The binder in this document, an antibody Fv, sits on a helix and the glycine-rich loops beside it on the ATP-dependent Clp protease proteolytic subunit (ClpP) from Eubacteriales. ClpP is the peptide-cutting component of a bacterial protein-degradation machine. Everything below, structures and outcomes alike, is computed; nothing here has been measured in an assay.

Target sequence: MALVPVVVEQTGRGERSYDIFSRLLKDRIIFLGDQVNDATAGLIVAQLLFLEAEDPDKDIHLYINSPGGSITSGMAIYDTMQYIKPDVSTICIGMAASMGAFCWQQEQKEKD

Starting binder, heavy and light chains: VH: QVQLKQSGPGLVAPSQSLSITCTVSGFPGGYYIVSWVRQPPGKGLEWLGVIFVYGGTKYNSALKSRLTISKDNSKSQVFLKMNSLQSEDTARYYCASIGDNINAFLYWGQGTSVTVSA VL: DVLMTQSPLSLPVSLGDQASISCRSSQSLVFSKGINFLEWYLQKPGQSPKLLIYKASNRLSGVPNRFSGSGSGTDFTLKISRVEAEDLGVYYCFQNYQLPHTFGGGTKLEIK

Backbone model:
Amino acid sequence: MALVPVVVEQTGRGERSYDIFSRLLKDRIIFLGDQVNDATAGLIVAQLLFLEAEDPDKDIHLYINSPGGSITSGMAIYDTMQYIKPDVSTICIGMAASMGAFCWQQEQKEKD
Amino acid sequence: QVQLKQSGPGLVAPSQSLSITCTVSGFPGGYYIVSWVRQPPGKGLEWLGVIFVYGGTKYNSALKSRLTISKDNSKSQVFLKMNSLQSEDTARYYCASIGDNINAFLYWGQGTSVTVSA
Amino acid sequence: DVLMTQSPLSLPVSLGDQASISCRSSQSLVFSKGINFLEWYLQKPGQSPKLLIYKASNRLSGVPNRFSGSGSGTDFTLKISRVEAEDLGVYYCFQNYQLPHTFGGGTKLEIK
């Protein structure tokens, strides 16, 4: 059972609460912290598409700490990163899996 | 079904280059990640390097200066080139690939025997 | 580089015996709780290696349930509950945690 922290942000209209991942998404930060499969890839793809719609001109940051998984599902993430207008930077956290290394090549050079 | 077929010369003179081709088929979506592994006669397995779907490579540090792994996705082929061969490079060379959901070497080529004779 | 040490180098058995093969890594192979990037391969004479166990304890489909993998971190064990003639050959452990990936030195399972 994982605890997801809730954060509170003061706005001009009062307090607003988010789970930590939703708050980070608001700053265009996406986490892939699980095995890559149809479900997890679909969530990443959906978030990429959402952030493109929000602002097609601002970078997106994808943090990857994944044990790997389906090559086919990982390619869905990769193809979406290539398809959308924003640049997607990848930041690998403790990753050793082959699918994370796949995503690295396209964006790692830009962020060095 | 996924298949890895190897081709290349079996006898190589010292100081020359080894070139082996691994032809892959049957991968869903046409995406594959291939490693090369060698086994000297009577000895254990040694991982040589990997080429990822996007063409990036990583090599065994001991052999990095002499190894090149490349691919032609349009022909579903992966190539191993090793320069400056010595007698110690005599081995059976395998290509191997991870499965789509099993990130372990599920598929292996038949191996290519390479002899480096003085 | 991660050093993989197998013992014993040779394991003579009678058919029907239990066999136990040890593999030790110089670094932890655990990625997250319960996920260890350790694999076991069997190579029969004249054949390519074949996968038996991945992620330390997961049997590949078609591998008999007399094979079991266990361990975590740096110490791993492959057990065969009742050795059959088809099990003879050389067993290799392999770490898929950190590049460059490395094999153990092998354990030859052979008849007394």

Numbering runs sequentially along each chain, so it does not follow an antibody scheme.

In the starting model, the heavy chain covers the helix. Its Y31 and V53 pack on target M75, I33 and I98 on I71, F52 on A101, and Y54 on Q105. Heavy D100 hydrogen-bonds with S70 and T72 and with the backbone around them, N101 packs on S70, and the N103 side chain hydrogen-bonds to the backbone of G69. The light chain takes the neighboring loop, where F31 lies against N65, S66 and P67, while I35 and F37 also meet P67.

Each mutant is built on the incumbent, the best design so far, and is compared with it. The starting design is the first incumbent.

## Trial 1: heavy G56M/I98F

Heavy G56M/I98F is worth a look, because it is predicted to impair binding to the target. The incumbent stays. Heavy G56 has no steady contact, and M56 gains one with target Q105. Heavy I98 packs on target I71, but F98 only grazes it, and D100 stops packing on S70. The bulkier aromatic ring may fit less well beside I71, though the pair leaves the blame unassigned.

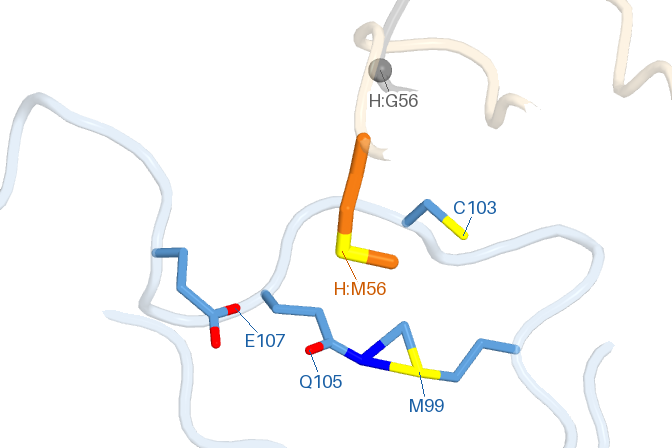
Heavy G56M, with the old side chain in gray, the new one in orange, and target M99, C103, Q105 and E107 in blue. Each close-up shows one of several predicted models, with close polar atoms joined by dashes; a bond that most other predictions lack is treated as absent in the text.

## Trial 2: heavy V53K/Y54S

The affinity of the heavy V53K/Y54S mutant for the target is estimated to be lower than the incumbent's, so neither substitution is kept. Heavy V53 packs on target M75, whereas K53 hardly meets it. Y54 gives up its packing on Q105, and S54 instead hydrogen-bonds to K109 through its own backbone. Heavy D100 also loses its hydrogen bond and packing with S70. A charged lysine is probably a poorer partner than valine for nonpolar M75.

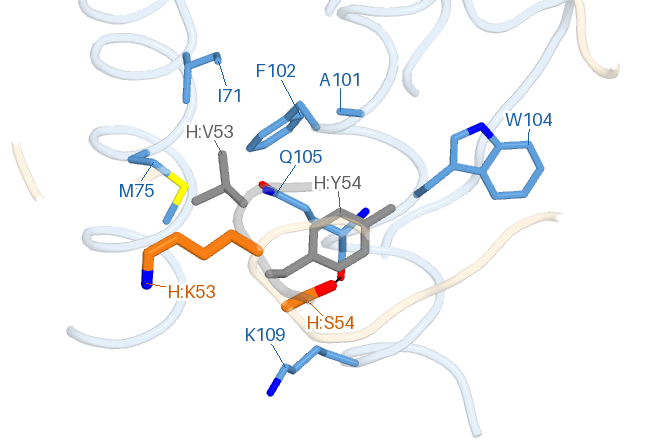
Heavy V53K and Y54S near target I71, M75, A101, F102, W104, Q105 and K109.

## Trial 3: heavy N103V/light F31L

Here heavy N103V and light F31L are evaluated together, and the result is predicted to be a looser binder than the incumbent, which stands. In the incumbent, the heavy N103 side chain hydrogen-bonds to the backbone of target G69, and light F31 packs on N65, S66 and P67. Neither new side chain is placed reliably, so its contacts can't be read. Valine's side chain cannot form hydrogen bonds, which may be part of the loss.

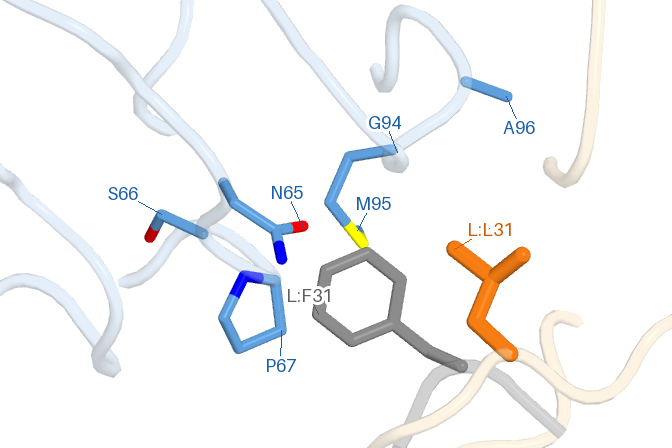
Light F31L near target N65, S66, P67, G94, M95 and A96.

## Trial 4: heavy P28N/Y31W

Heavy P28N/Y31W is worth a look, because it is predicted to leave binding about where it was. With no gain, it is not carried forward. Heavy W31 packs on target M75 just as Y31 does, and N28 loses only a glancing contact with T72. Heavy D100 and N101 both stop packing on S70. The likely reason for the near tie is that one large aromatic side chain stands in for another against M75.

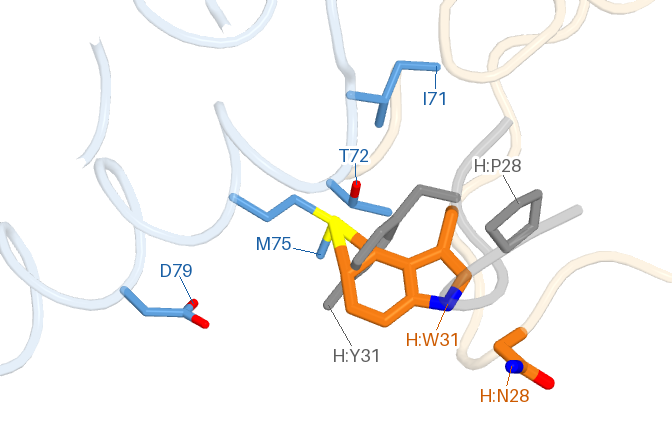
Heavy P28N and Y31W near target I71, T72, M75 and D79.

## Trial 5: heavy Y54N/G99R

The heavy Y54N/G99R mutant is estimated to bind the target far more weakly than the incumbent, and it is dropped. Heavy Y54 packs on target Q105, and G99 just brushes I71. The model commits to no position for either N54 or R99, so the new contacts are unknown. Arginine puts a long, charged side chain where glycine had none, which may be hard to fit beside I71, but the damage can't be assigned to one substitution.

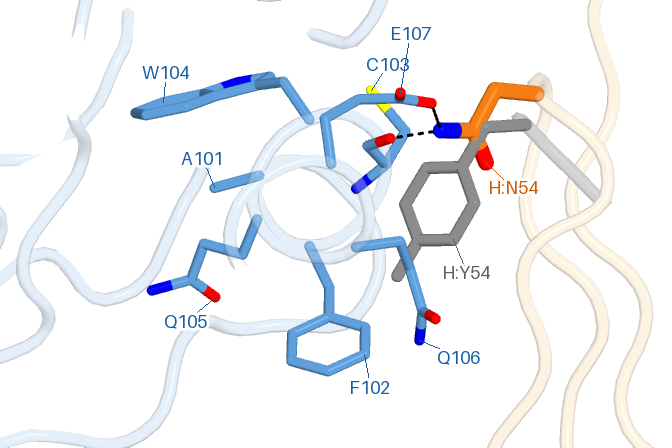
Heavy Y54N near target A101, F102, C103, W104, Q105, Q106 and E107.

## Trial 6: heavy N103R/light I35R

Heavy N103R and light I35R are tested together, and the mutant is predicted to be a much looser binder than the incumbent, which remains in place. Heavy N103 supplies the side-chain hydrogen bond to the backbone of target G69, and light I35 packs on P67. Both arginines are modelled too uncertainly to show what replaces those contacts. A charged side chain is probably a poor substitute for isoleucine against P67.

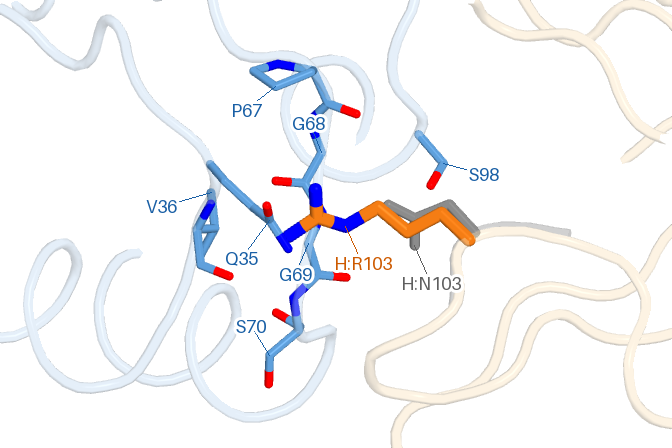
Heavy N103R, laid onto the earlier design's pose, near target Q35, V36, P67, G68, G69, S70 and S98.

## Trial 7: light F31R/Y97L

Light F31R/Y97L is worth a look, because it is predicted to impair binding to the target severely. The incumbent is unchanged. Light F31 packs across target N65, S66 and P67, while Y97 makes only slight contact with A96. Neither replacement has a trustworthy position. Arginine lacks the nonpolar ring that phenylalanine lays on this loop, a plausible contributor, though Y97L may matter too.

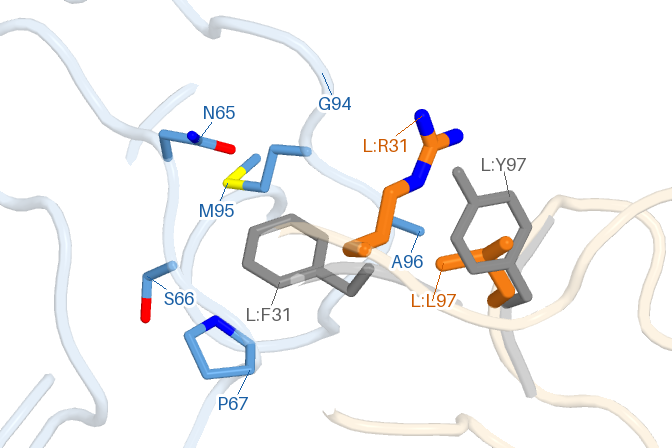
Light F31R and Y97L, laid onto the earlier design's pose, near target N65, S66, P67, G94, M95 and A96.

## Trial 8: heavy D100N/light H101Y

The affinity of the heavy D100N/light H101Y mutant is estimated to be higher than the incumbent's, so both substitutions are carried forward. Heavy N100 keeps the hydrogen bonds D100 made with target S70, I71 and T72, and now packs on I71 and T72 rather than S70. Light H101 had no steady contact; Y101 packs on M99 and its side chain hydrogen-bonds to the M99 backbone. Light F31 and F37 also reach A97, while heavy N101 leaves S70. Asparagine may help by keeping the hydrogen bonds without burying a charge, but the two effects are not separated.

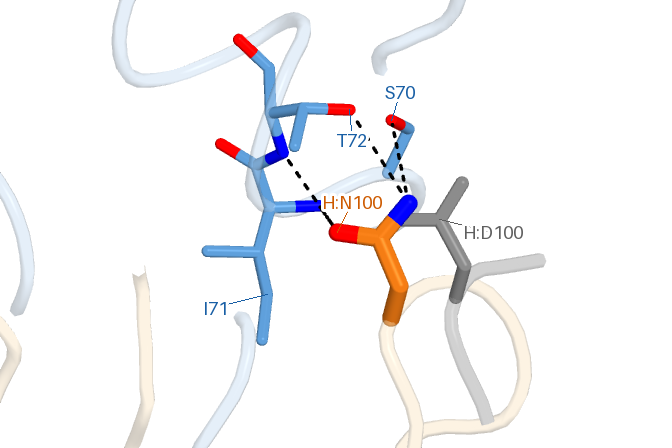
Heavy D100N near target S70, I71 and T72.

## Trial 9: light F31V/F37M

Now light F31V and F37M are evaluated together, and the mutant is predicted to be a far looser binder than the new incumbent, which is retained. Light F31 packs on target N65, S66, P67 and A97, but V31 packs only on M95. Light F37 covers P67, A97 and S98, and M37 just skims S98. Heavy N100 also stops packing on I71. Losing two broad aromatic rings from the loop probably explains much of this.

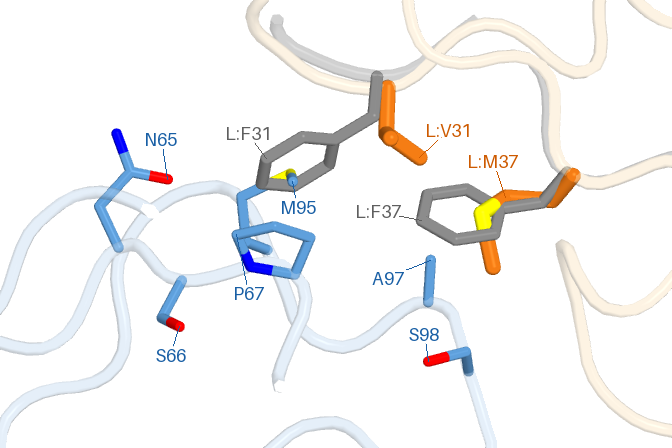
Light F31V and F37M near target N65, S66, P67, M95, A97 and S98.

## Trial 10: heavy S35G/V50A

Heavy S35G/V50A is worth a look, because it is predicted to weaken binding to the target greatly. Neither substitution is kept. Heavy V50 packs on target M99, and A50 scarcely reaches it; S35 had only a slight contact there, and G35 has none. Heavy Y54 gains W104 but loses its hydrogen bond with D79, N101 regains S70, and Y31 and N100 both leave T72. Alanine is probably too small to fill the space beside M99.

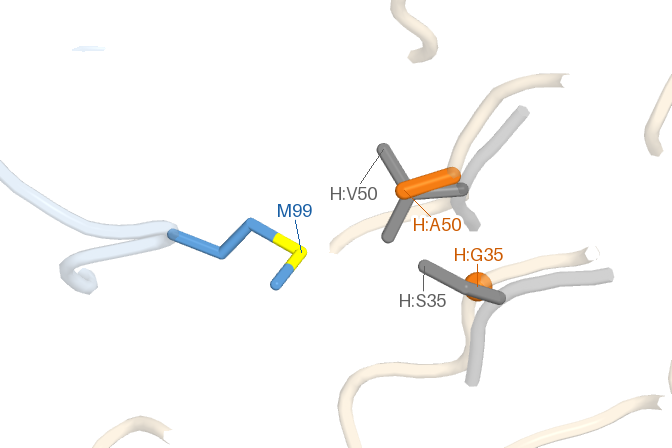
Heavy S35G and V50A near target M99.

## Trial 11: heavy Y54F/light Y101G

The heavy Y54F/light Y101G mutant's affinity is estimated to be far below the incumbent's, and it is set aside. Heavy F54 still packs on target M75 and Y78 and adds W104, but loses the hydrogen bond Y54 made with D79. Light G101 makes none of Y101's contacts with M99. Heavy F52 leaves W104, and light F31 and F37 leave A97, with F31 picking up M95. Glycine has no side chain to offer M99, which may weigh heavily, but the pair is not separated.

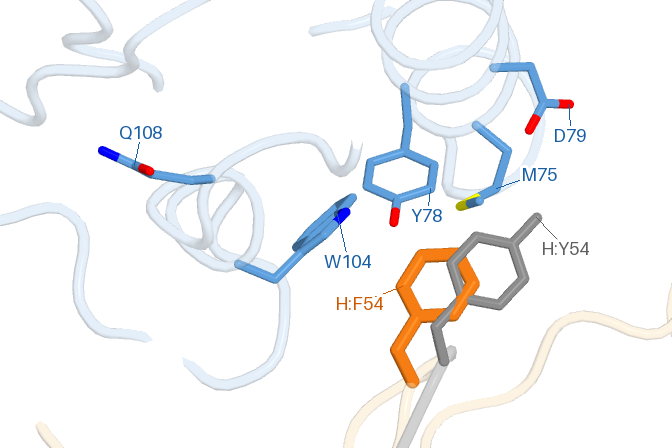
Heavy Y54F near target M75, Y78, D79, W104 and Q108.

## Trial 12: light F37H/Y97R

Light F37H and Y97R are the substitutions under evaluation, and together they are predicted to give a much looser binder than the incumbent, which holds its place. Light F37 packs on target P67, A97 and S98, and Y97 packs on M95. Neither H37 nor R97 can be located with confidence. Both replacements are more polar than this largely nonpolar packing seems to suit.

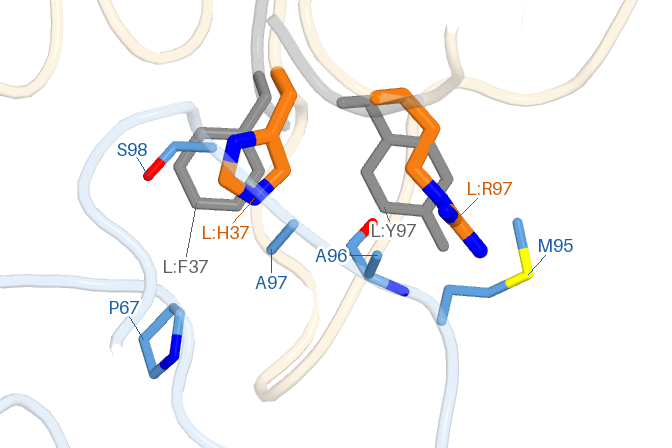
Light F37H and Y97R, laid onto the earlier design's pose, near target P67, M95, A96, A97 and S98.

## Trial 13: light L99F/Y101H

Light L99F/Y101H is worth a look, because it is predicted to make little difference to binding. The incumbent is kept. Light L99 packs on target W104, while F99 merely grazes A97. H101 also only grazes A97, giving up Y101's packing and hydrogen bond at M99. Heavy V50 and F52 leave M99, and F52 leaves W104 too. So many lost contacts would suggest a weaker binder, and the model doesn't show what compensates.

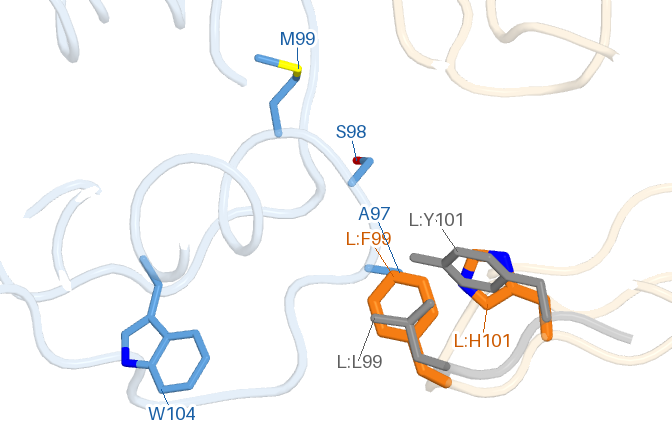
Light L99F and Y101H near target A97, S98, M99 and W104.

## Trial 14: heavy Y54R/light V30L

The affinity of the heavy Y54R/light V30L mutant is estimated to be higher than the incumbent's, and both substitutions are carried forward. Heavy Y54 packs on target M75 and Y78 and hydrogen-bonds with D79. R54 trades these for a hydrogen bond with Y78 and packing on Y78 and Q108. Light position 30 has no steady contact before or after, while light K55 gains a hydrogen bond with Q35. Arginine's long, polar side chain may suit this mixed edge of the helix, though V30L can't be ruled out as a contributor.

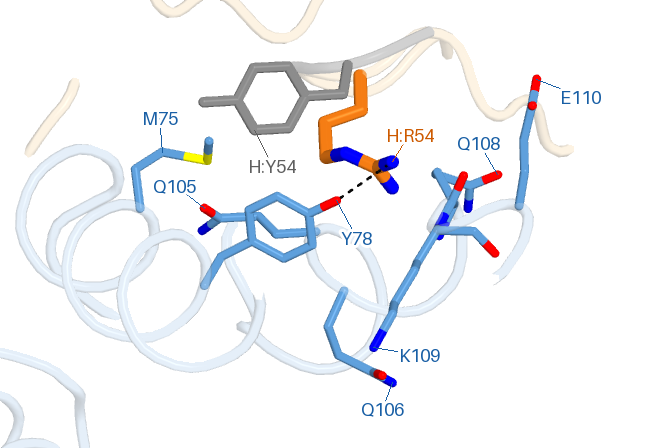
Heavy Y54R near target M75, Y78, Q105, Q106, Q108, K109 and E110.

## Trial 15: heavy R54H/light Y97H

With heavy R54H and light Y97H evaluated together, the mutant is predicted to be a far looser binder than the incumbent, so R54 and Y97 stay. Heavy H54 packs on target M75 and Y78 but loses the Y78 hydrogen bond and Q108. Light Y97 packs on A96 and pairs backbone to backbone with A97; H97 packs on M95 instead. Heavy V50 and F52 leave M99, and light K55 loses Q35. Histidine is shorter than arginine, which may explain the lost reach to Q108.

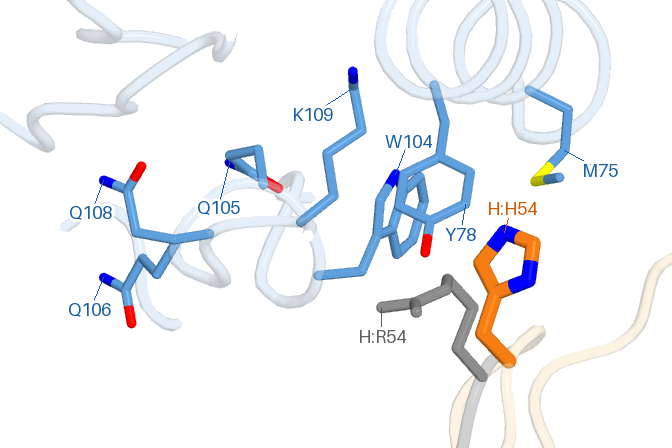
Heavy R54H near target M75, Y78, W104, Q105, Q106, Q108 and K109.

## Trial 16: light F94I/Y101V

Light F94I/Y101V is worth a look, because it is predicted to impair binding to the target. Neither substitution is adopted. Light F94 packs on target M99. Y101 packs on S98 and M99, and hydrogen-bonds with W104 and the backbones of A97 and M99. I94 and V101 make no steady contact. Heavy F52 leaves M99, and R54 swaps its Y78 hydrogen bond and Q108 packing for M75. Valine cannot replace tyrosine's side-chain hydrogen bonds, a likely part of the cost.

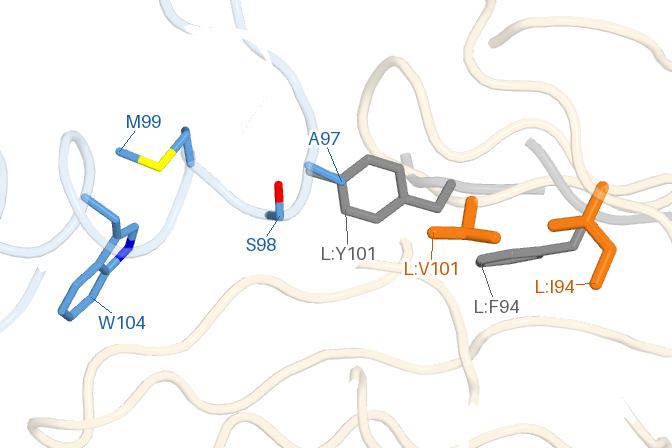
Light F94I and Y101V near target A97, S98, M99 and W104.

## Trial 17: heavy F52N/N100T

The heavy F52N/N100T mutant's affinity is estimated to be lower than the incumbent's, so F52 and N100 remain. Heavy F52 packs on target M99 and W104; N52 keeps W104, adding a side-chain hydrogen bond to its backbone, but loses M99. T100 retains the backbone pairing with I71 and the packing on T72, but not N100's side-chain hydrogen bonds. New contacts from V50 to W104 and N101 to S70 don't make up the difference. Threonine lacks asparagine's amide, which probably accounts for the lost hydrogen bonds.

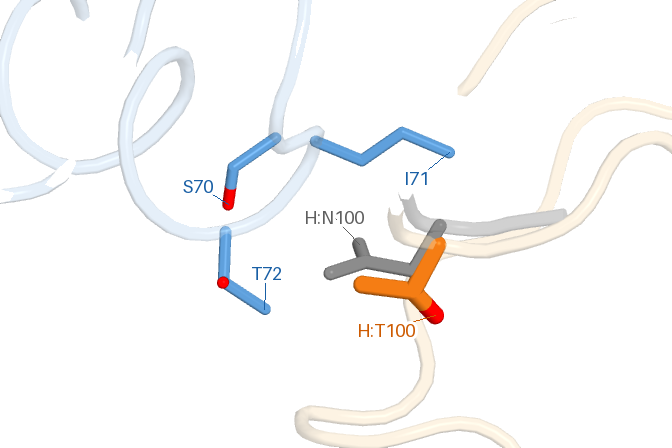
Heavy N100T near target S70, I71 and T72.

## The best design

The best design is the incumbent from trial 14, carrying heavy Y54R/D100N and light V30L/H101Y. It is predicted to bind far better than the starting design, and its interface is modelled with confidence.

Final binder, heavy and light chains: VH: QVQLKQSGPGLVAPSQSLSITCTVSGFPGGYYIVSWVRQPPGKGLEWLGVIFVRGGTKYNSALKSRLTISKDNSKSQVFLKMNSLQSEDTARYYCASIGNNINAFLYWGQGTSVTVSA VL: DVLMTQSPLSLPVSLGDQASISCRSSQSLLFSKGINFLEWYLQKPGQSPKLLIYKASNRLSGVPNRFSGSGSGTDFTLKISRVEAEDLGVYYCFQNYQLPYTFGGGTKLEIK

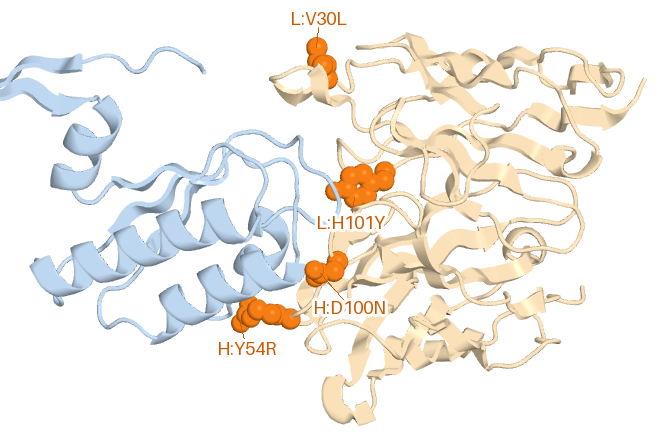
The whole final complex, with the target in pale blue, the binder in pale orange, and the side chains that differ from the start as orange spheres.

## What this target wants from a binder

The predictions favor a heavy chain that lays nonpolar side chains on the helix and M99. Heavy I33 and I98 meet I71, V53 meets M75, and V50 and F52 meet M99. Position 31 seems to want a large aromatic, since tryptophan does about as well as tyrosine. Smaller, charged or polar replacements among these residues accompany losses, as does the bulkier F98.

Heavy position 100 favors asparagine, which hydrogen-bonds around I71 and T72; the mutant with threonine there fares worse. Heavy N103 is best left alone, as both mutants that change it do worse. At heavy position 54, arginine is in the best design, while the mutants with serine, asparagine, phenylalanine or histidine there all lose ground.

On the light chain, F31 and F37 call for aromatic rings against the P67 loop, and every mutant that replaces either one falls behind. Y97 also looks worth keeping. Tyrosine at position 101 offers both packing and hydrogen bonds around M99; glycine and valine accompany losses, but histidine came out level alongside L99F, so tyrosine may not be essential.

Charge is favored only where it has a partner, as with heavy K58 and target E107, or light K33 and target D34. It is best avoided against P67, I71 and M75. Nearly all these lessons come from paired substitutions, so they are leads to test one at a time.